Engineer: The target is a bacterial NIPSNAP domain-containing protein: MNSEIWNPAPFMKPMGGDQALGGVYEMRTYTYEPGSIPELLKRWESSLPEREKHSPLAAGMFTEFGGLNRWMHIWPYKDLNHRAEIRERKIEGWPSGAPGRVSQENKIMVPASFSPMH

The starting antibody Fv, numbered sequentially along each chain, is: VH: QVQLQESGAELVRPGASVKLSCKASGYTSTHYPMNWVKQRPGQGLEWIGNIRPSDGKTNYNQKFKDKATLTVDKSSNTAYIQLSSPTSEDSAVYYCTRMYRGPYYWGQGTTLTVSA VL: DIQLTQSPALMSASPGEKVTMTCSASSSIYNVYWYQQKPRSSPKPWIYLVLRLASGVPARFSGSGSGTSYSLTISSMEAEDAATYYCQQDKNGRQTFGGGTKLELK

Predicted starting complex, target first:
């Protein structure tokens, strides 16, 4: 079976609010060992306010079924140069990770011209 | 929808302590500091300080360190500013403001008038 | 604390003119926020995180900058844009505001 259910992290706004946040978006997906996600979310909740002084979190979600122990988050940037500049910054309490990270996948995405995110 | 609702306008005599409030709604995180900002008539904006509800940590502008006391009630999502020994210099609009996921949200402002 | 200096303190522009105002920091910062304030009104969030428009802000506004030098630009002045604009920074959990730029319709 190839379906997954993703849940927004407790600290996320509902999806669909202020949506036009950047010209490009980076989706980062991490797989963790079983049992790691609750601690990860707790660490993120306390560290996210300082990180959001640099760029807002567009989405943060975790898996419950079909692909357990995964954490996905999406970041908006004006362009790839903007992404590079922000990612060079030293941010207190960031990165916010937990032990047991198994793998990571990153994708750069551009909103379609008809998307509310454009 | 994040909202900050401030208490109503106050008229006080010099020296009478005053406490203003700011109730937050629309989210439940206790990790975002609440900031207070002062604006005297015809003047610019001055940061007074902030308080983080999760642990009560405060930061104060040195100018206001002996004037303002910031507190928070986590259970009601309400932040407070208490002004000691008010003078005419304390007559201003007081705003609460909080960053949440990028932008700062602002209360409507509370006008404090200190009159002799 | 990091001081913000806004320039010019006062300026005017005719409808259709390009407007640029600056906010300079006494040391390097990561973020600038801009607010629009009209007489007898509270400040309105206008631009956040240097370059992002607050909800409802017309697309003719933009923000830019890095390090110690930041700008707010209006590509084509409209009468409703006449206001005082303040910049703000929030590095290290502490805020400071600029002294404001008053923009008048010419």
């Amino acid at each position: 079976m190839n379906s997954e259910i993703w849940n927004p992290a407790p600290f996320m706004k509902p999806m669909g609010g202020d949506q036009a946040l950047g010209g490009v978006y980076e989706m980062r997906t991490y797989t963790y060992e079983p049992g790691s996600i609750p601690e990860l979310l707790k660490r993120w909740e306390s560290s996210l306010p300082e990180r959001e002084k640099h760029s807002p979190l567009a989405a943060g979600m975790f898996t419950e079924f079909g692909g357990l122990n995964r954490w996905m988050h999406i970041w908006p940037y004006k362009d790839l140069n903007h992404r590079a500049e922000i990612r060079e910054r030293k941010i207190e309490g960031w990165p916010s990770g937990a032990p047991g990270r198994v793998s990571q996948e990153n994708k750069i995405m551009v909103p379609a011209s008809f998307s509310p995110m454009h | 929808q994040v909202q900050l609702q401030e208490s109503g306008a106050e008229l006080v005599r010099p020296g009478a302590s005053v406490k203003l409030s700011c109730k937050a709604s629309g989210y439940t995180s206790t990790h975002y500091p609440m900031n207070w900002v002062k604006q005297r008539p015809g003047q610019g904006l001055e940061w007074i300080g902030n308080i983080r509800p999760s642990d009560g940590k405060t930061n104060y502008n040195q100018k206001f360190k002996d004037k303002a006391t910031l507190t928070v009630d986590k259970s009601s999502n309400t932040a407070y500013i208490q002004l000691s020994s008010p003078t005419s210099e304390d007559s201003a609009v007081y705003y609460c403001t909080r960053m949440y996921r990028g932008p700062y949200y602002w209360g409507q402002g509370t006008t404090l008038t200190v009159s002799a | 604390d990091i001081q913000l200096t806004q320039s010019p303190a006062l300026m005017s522009a005719s409808p259709g003119e390009k407007v640029t105002m600056t906010c300079s920091a006494s040391s390097s910062i990561y973020n600038v926020y801009w607010y629009q304030q009209k007489p007898r009104s509270s400040p309105k969030p206008w631009i956040y995180l240097v370059l992002r428009l607050a909800s409802g802000v017309p697309a003719r506004f933009s923000g830019s900058g890095s390090g110690t030098s930041y700008s707010l630009t209006i590509s084509s002045m409209e009468a409703e844009d006449a206001a005082t604009y303040y910049c703000q920074q929030d590095k290290n959990g502490r805020q400071t505001f600029g002294g404001g730029t008053k923009l008048e319709l010419k």

Analyst: All structures and binding effects here are inferred by computation, and none is measured.

Engineer: What happens with VH S29Y and VL R52F?

Analyst: The pair is predicted to diminish binding sharply. VH S29 only grazes target E45, but VL R52 hydrogen-bonds to the backbone of target L21 and P76 and rests on P56. Phenylalanine cannot make those bonds, which may matter, though the edited complex has no reliable pose in which to check. The start remains the running best.

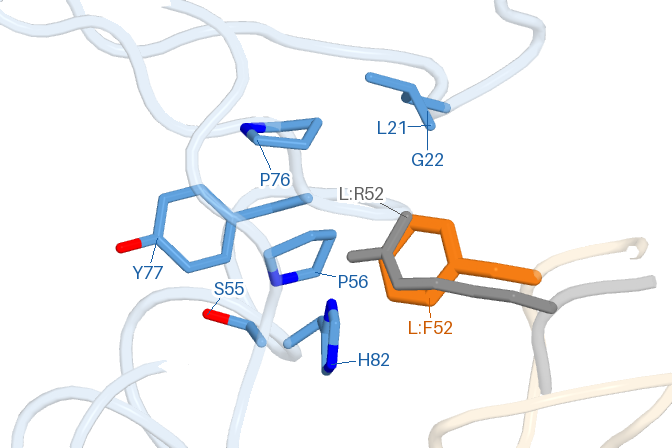
VL R52F near target L21, P56 and P76, with the old side chain gray, the new one orange and target residues blue. The close-ups each come from a single predicted structure, whose polar contacts are dashed; the description keeps to bonds found in a majority of the models.

Engineer: And VL L51F, in CDR-L2?

Analyst: The modelled interaction gets stronger. Leucine lies against target K78, while phenylalanine reaches both K78 and H82. The broader ring contact seems to outweigh the hydrogen bonds lost from VH R101 to target L57 and from VL Y30 to target R89. This becomes the running best.

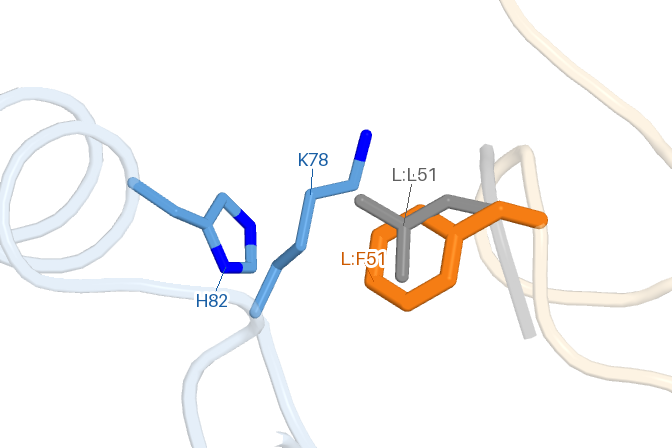
VL L51F beside target K78 and H82.

Engineer: How about VH R101K with VL Y30L?

Analyst: The predicted effect is negative, so neither stays. VH R101, in CDR-H3, bonds to the target's F11 backbone and presses against M12 and E52, whereas lysine only skims the surface. VL L30 keeps the tyrosine's contacts with target H54 and R89 and regains a backbone bond, making the missing arginine the likelier cause.

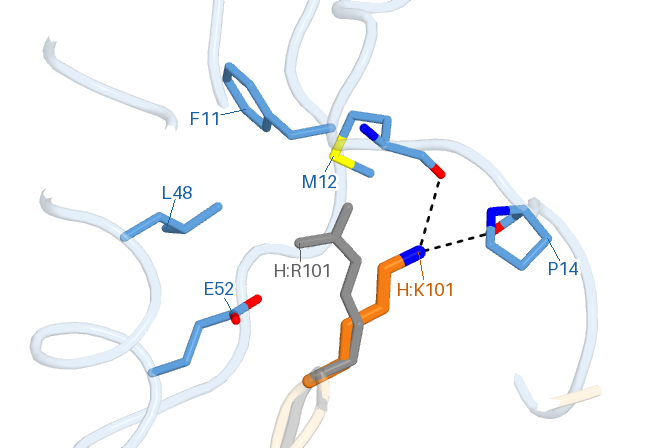
VH R101K near target F11, M12 and E52.

Engineer: What do VH Y100W and VH R101V do together?

Analyst: They are predicted to diminish binding and are dropped. Both new side chains settle against target K13, which VH Y100 hardly reaches. The arginine's backbone bond and its packing against target M12 and E52 disappear, and nonpolar contact with K13 may be a poor substitute.

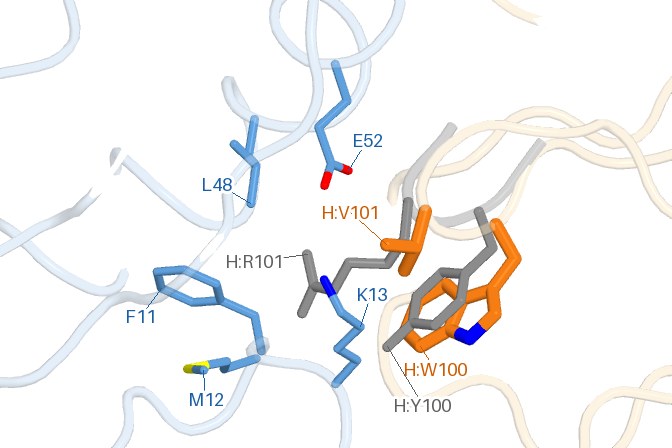
VH Y100W and R101V near target M12, K13 and E52.

Engineer: What about VH M99K in the same loop?

Analyst: The modelled interaction gets much weaker, so methionine stays. It sits against target P49 and E52, and with lysine no dependable pose emerges. Although a glutamate is nearby, burying a charge at this packing site is plausibly too costly.

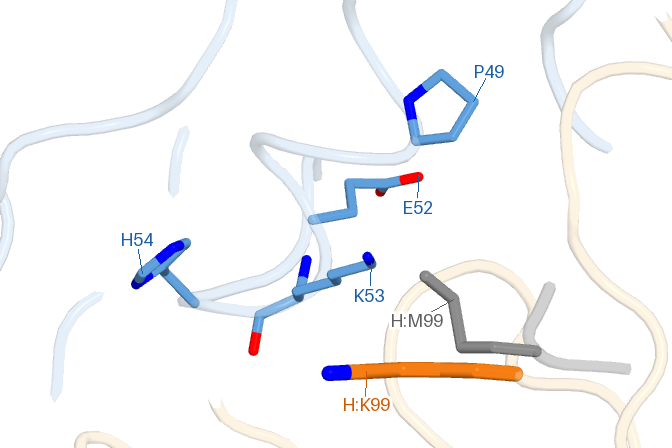
VH M99K beside target P49, E52 and K53.

Engineer: In CDR-H1, how do VH Y27F and VH S29Y fare?

Analyst: Their predicted effect is negative, and both are discarded. VH Y27 bonds to the target's F11 backbone and lies along F11, K13 and P14. Phenylalanine, lacking the hydroxyl, holds no lasting contact. VH Y29 gains packing against target F11, E45 and P49, but it may fail to compensate or may itself disturb the loop.

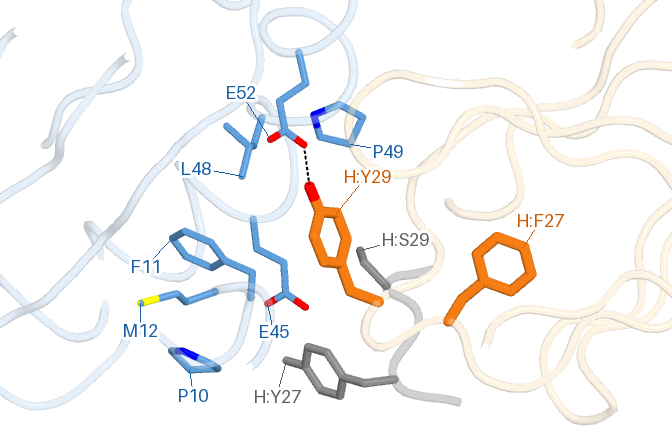
VH S29Y and Y27F near target F11, E45 and P49.

Engineer: And VL N31T with VL L49F?

Analyst: This step is predicted to diminish binding, leaving the running best as it is. VL F49 spreads along target E52 through P56, farther than leucine does, but VL T31 loses the asparagine's bond to the target's K53 backbone. That bond may be worth more than the added packing, though the edits are not separated.

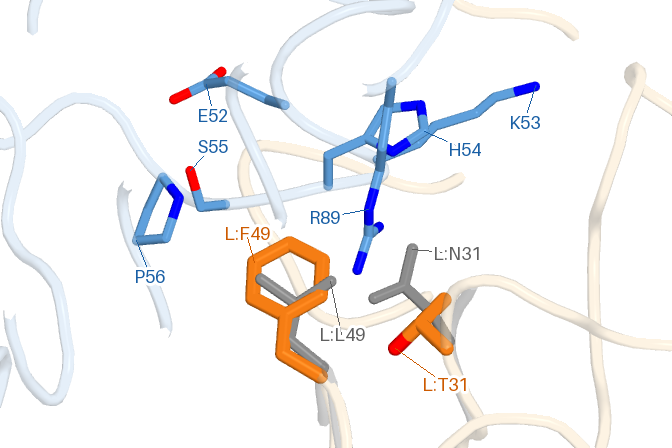
VL L49F and N31T along target E52 through P56.

Engineer: Suppose VH G102D comes with VL F51L?

Analyst: The modelled interaction gets weaker, and neither is kept. The aspartate forms a salt bridge with target K13, where glycine only brushes E52, but VH M99 loses its packing against target E52. VL L51 gives up target H82 and scarcely meets K78. Undoing the earlier ring gain probably accounts for some of the decline.

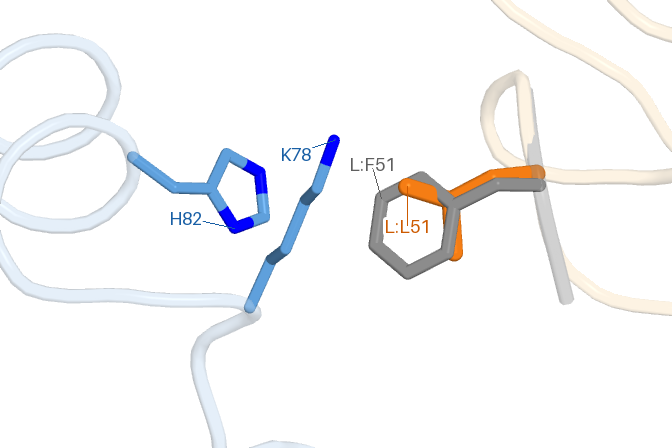
VL F51L beside target K78 and H82.

Engineer: What follows from VL F51Y and VL S55H?

Analyst: Predicted binding is essentially unchanged, so the running best stands. Tyrosine covers target K78 and H82 as phenylalanine does, and histidine, like serine, makes only glancing contact with target D18.

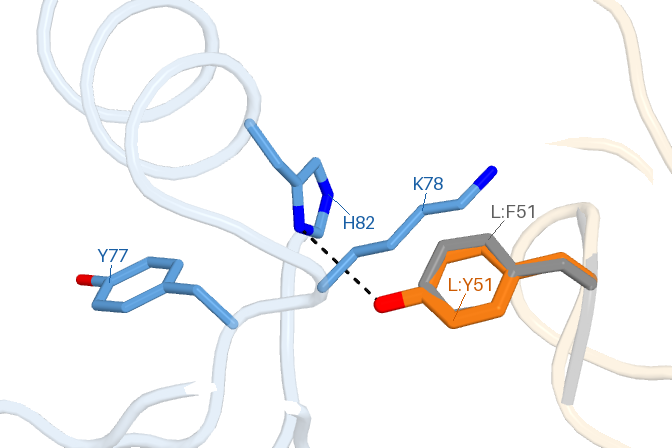
VL F51Y near target Y77, K78 and H82.

Engineer: And VL F51Y alone?

Analyst: The predicted effect is again neutral. The same packing against target K78 and H82 suggests that the ring matters and the hydroxyl adds little. VL F51 stays.

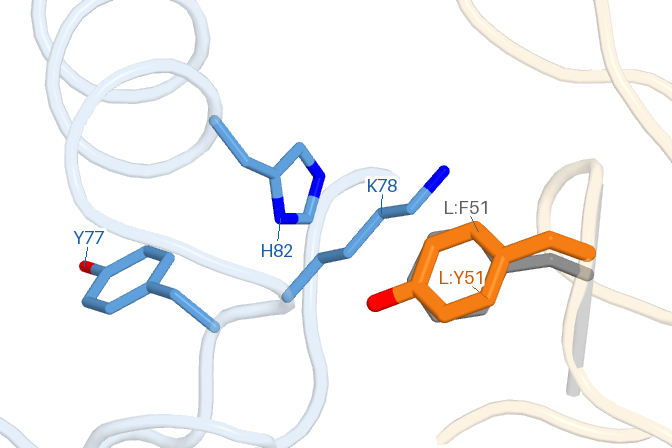
VL F51Y with target K78 and H82.

Engineer: How does VH Y27F combine with VH R101V?

Analyst: Together they are predicted to diminish binding and are set aside. Both original residues bond to the target's F11 backbone, and neither replacement does. VH F27 has no steady contact, while VH V101 leans on target K13, E52 and P56. VH T28 picks up a bond to target F11, apparently without making up the difference.

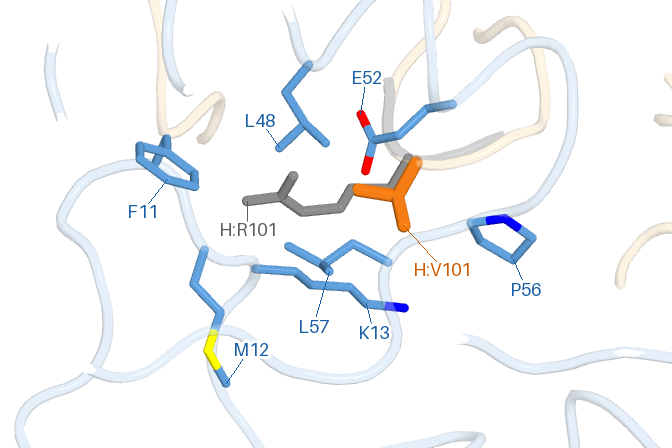
VH R101V near target F11, K13, E52 and P56.

Engineer: What about VH M34F and VL R52Y?

Analyst: The modelled interaction stays about level, and neither is adopted. VH position 34 has no lasting target contact with either residue. VL Y52 trades the arginine's bond to the target's L21 backbone for one to P76, keeps P56, and adds packing against A20, L21 and H82. It may be a roughly even exchange.

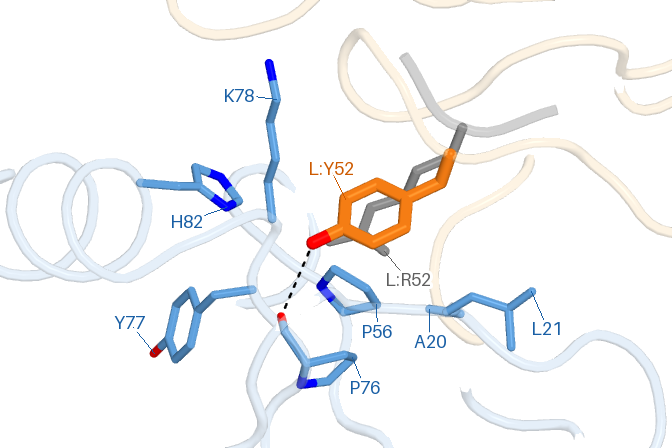
VL R52Y among target A20, L21, P56, P76 and H82.

Engineer: And VH H31Y with VH Y100R?

Analyst: This pair is predicted to boost binding, and both join the running best. VH Y31 lies against target E45 and S46, just as histidine does. VH R100 replaces a tyrosine's faint contact with hydrogen bonds to the backbone of target F11 and K13. Arginine's long reach and multiple donors suit exposed loop carbonyls, a plausible source of the gain, although neither edit is isolated.

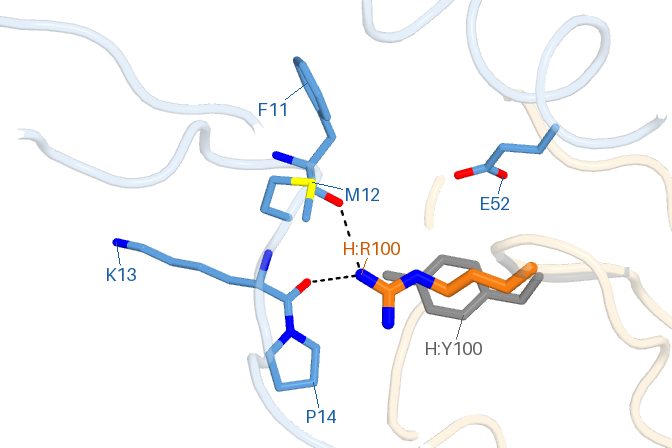
VH Y100R beside target F11, M12 and K13.

Engineer: What comes of VH S29N and VH R100K?

Analyst: The predicted effect is strongly negative, so both are rejected. VH N29 meets target P10 instead of grazing E45, but the pose shifts. VH K100 lacks the arginine's backbone bonds, and VH R101 comes off target M12. Positive charge alone seems insufficient at VH 100, though the asparagine could also drive the shift.

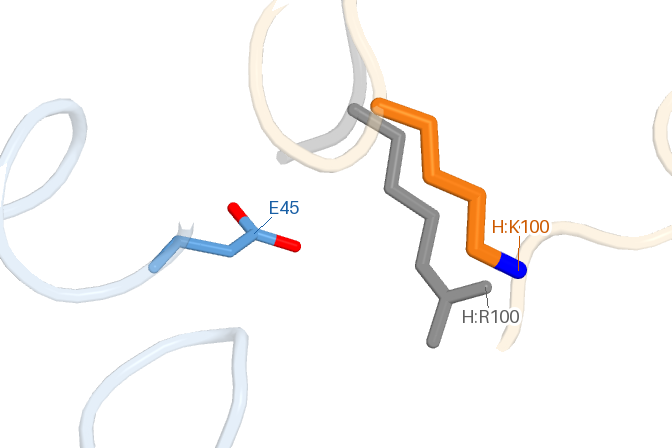
VH R100K near target E45, with the old binder laid onto the new pose.

Engineer: How about VL N31S and VL G93K?

Analyst: The modelled interaction gets stronger, and both are carried forward. Serine preserves the bond to the target's K53 backbone that threonine loses. In CDR-L3, glycine hardly reaches target K53, while lysine extends to a salt bridge with target E92. VH S29 also gains a bond to target E45. The new charge pair is a likely contributor, but the credit cannot be divided.

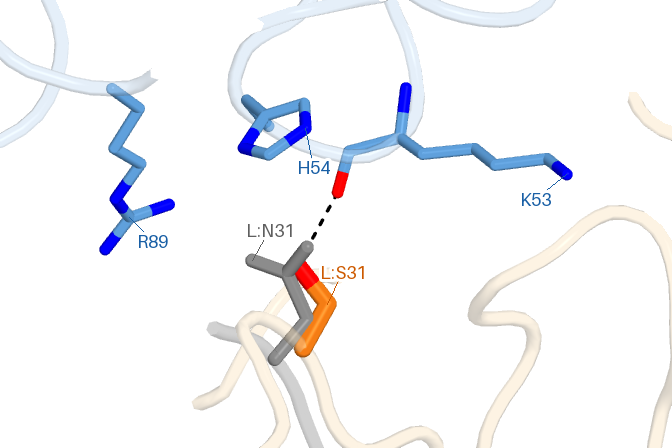
VL N31S near target K53, H54 and R89.

Engineer: What does VH S29T do?

Analyst: It leaves predicted binding about the same. Both residues carry a hydroxyl and bond to target E45, so the extra methyl appears to add little. Serine remains.

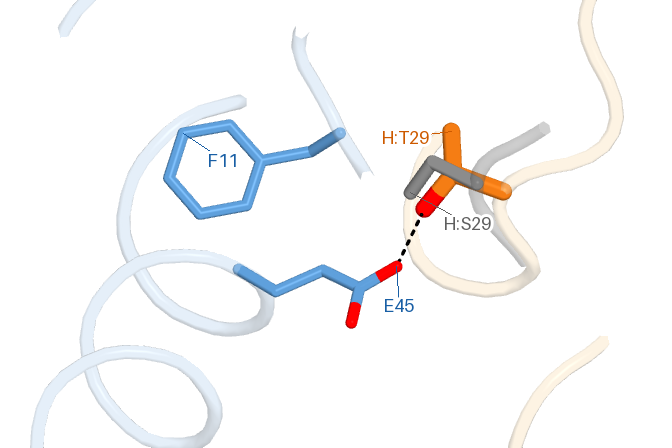
VH S29T beside target F11 and E45.

Engineer: And VH R100E with the framework edit VL Y48K?

Analyst: They are predicted to diminish binding and are not retained. VL K48 forms a salt bridge with target D18, where tyrosine merely brushes A20, but VL S55 loses its own bond to that aspartate. VH E100 loses the arginine's bonds to the target backbone, now at M12 and K13. Glutamate cannot donate to carbonyls, which probably contributes.

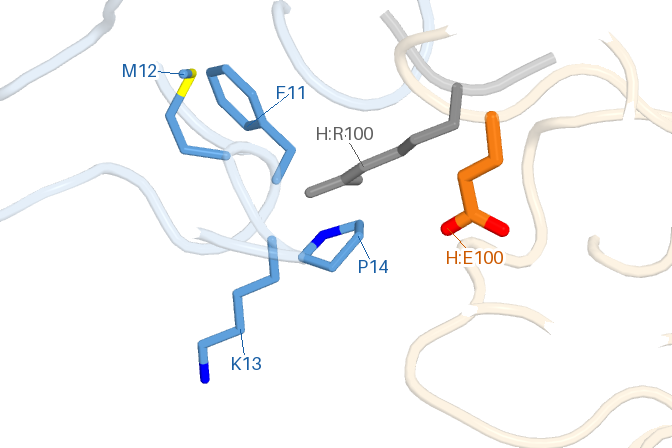
VH R100E near target M12 and K13.

Engineer: What about VH M99F with VL R52Y?

Analyst: The predicted effect is negative, and the running best holds. VH F99 meets target E52 and K53 as methionine does. VL Y52 adds packing against target A20 and L21 but loses the L21 backbone bond. Elsewhere, bonds from VH S29 to target E45 and from VH R100 to target M12 vanish. Since VL R52Y is tolerated in an earlier pair, the rigid ring at VH 99 may be unsettling its neighbors.

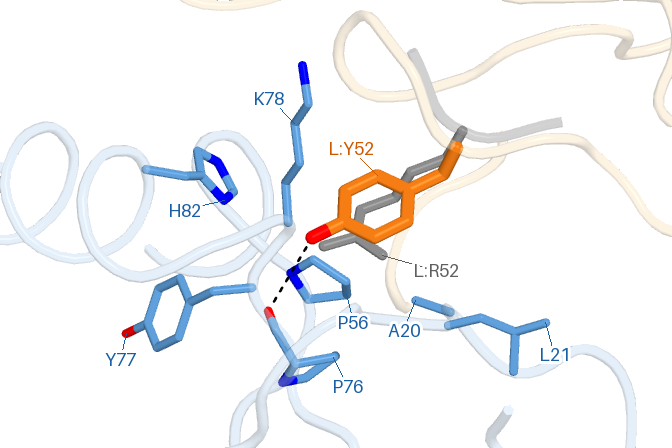
VL R52Y near target A20, L21, P56 and P76.

Engineer: Which design is best overall?

Analyst: The one carrying VH H31Y and Y100R with VL N31S, L51F and G93K. Its modelled interaction is much stronger than the start's, and its interface is predicted with confidence: VH: QVQLQESGAELVRPGASVKLSCKASGYTSTYYPMNWVKQRPGQGLEWIGNIRPSDGKTNYNQKFKDKATLTVDKSSNTAYIQLSSPTSEDSAVYYCTRMRRGPYYWGQGTTLTVSA VL: DIQLTQSPALMSASPGEKVTMTCSASSSIYSVYWYQQKPRSSPKPWIYLVFRLASGVPARFSGSGSGTSYSLTISSMEAEDAATYYCQQDKNKRQTFGGGTKLELK

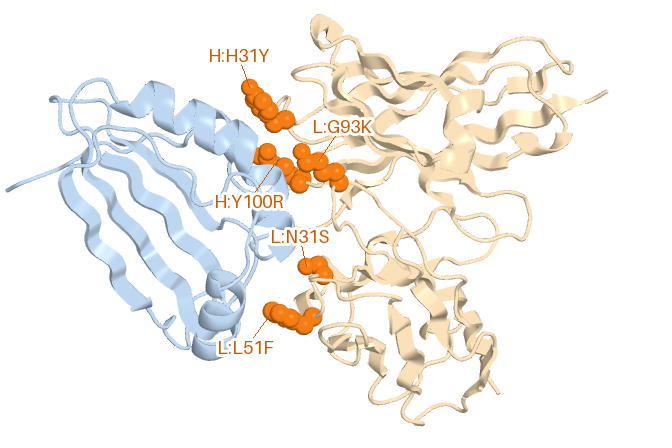
The whole final complex, with the target pale blue, the binder pale orange and side chains that differ from the start as orange spheres.

Engineer: So what does this target want from a binder?

Analyst: The predictions favor hydrogen bonds to its exposed backbone: arginines at VH 100 and 101 for the target's M12 to P14 loop, serine or asparagine at VL 31 for target K53, and arginine, or possibly tyrosine, at VL 52 near target P76. They favor an aromatic ring at VL 51 against target K78 and H82, and flexible, uncharged methionine at VH 99 against target E52 and K53. Small hydroxyl residues suit VH 29 beside target E45, and lysine at VL 93 can pair with target E92.

They disfavor lysine at VH 99 and, on the less certain evidence of paired edits, replacing either CDR-H3 arginine or removing the hydroxyl of VH Y27. Avoid giving up bonds to the target backbone for extra packing or a salt bridge elsewhere, as such trades generally weaken the modelled interaction.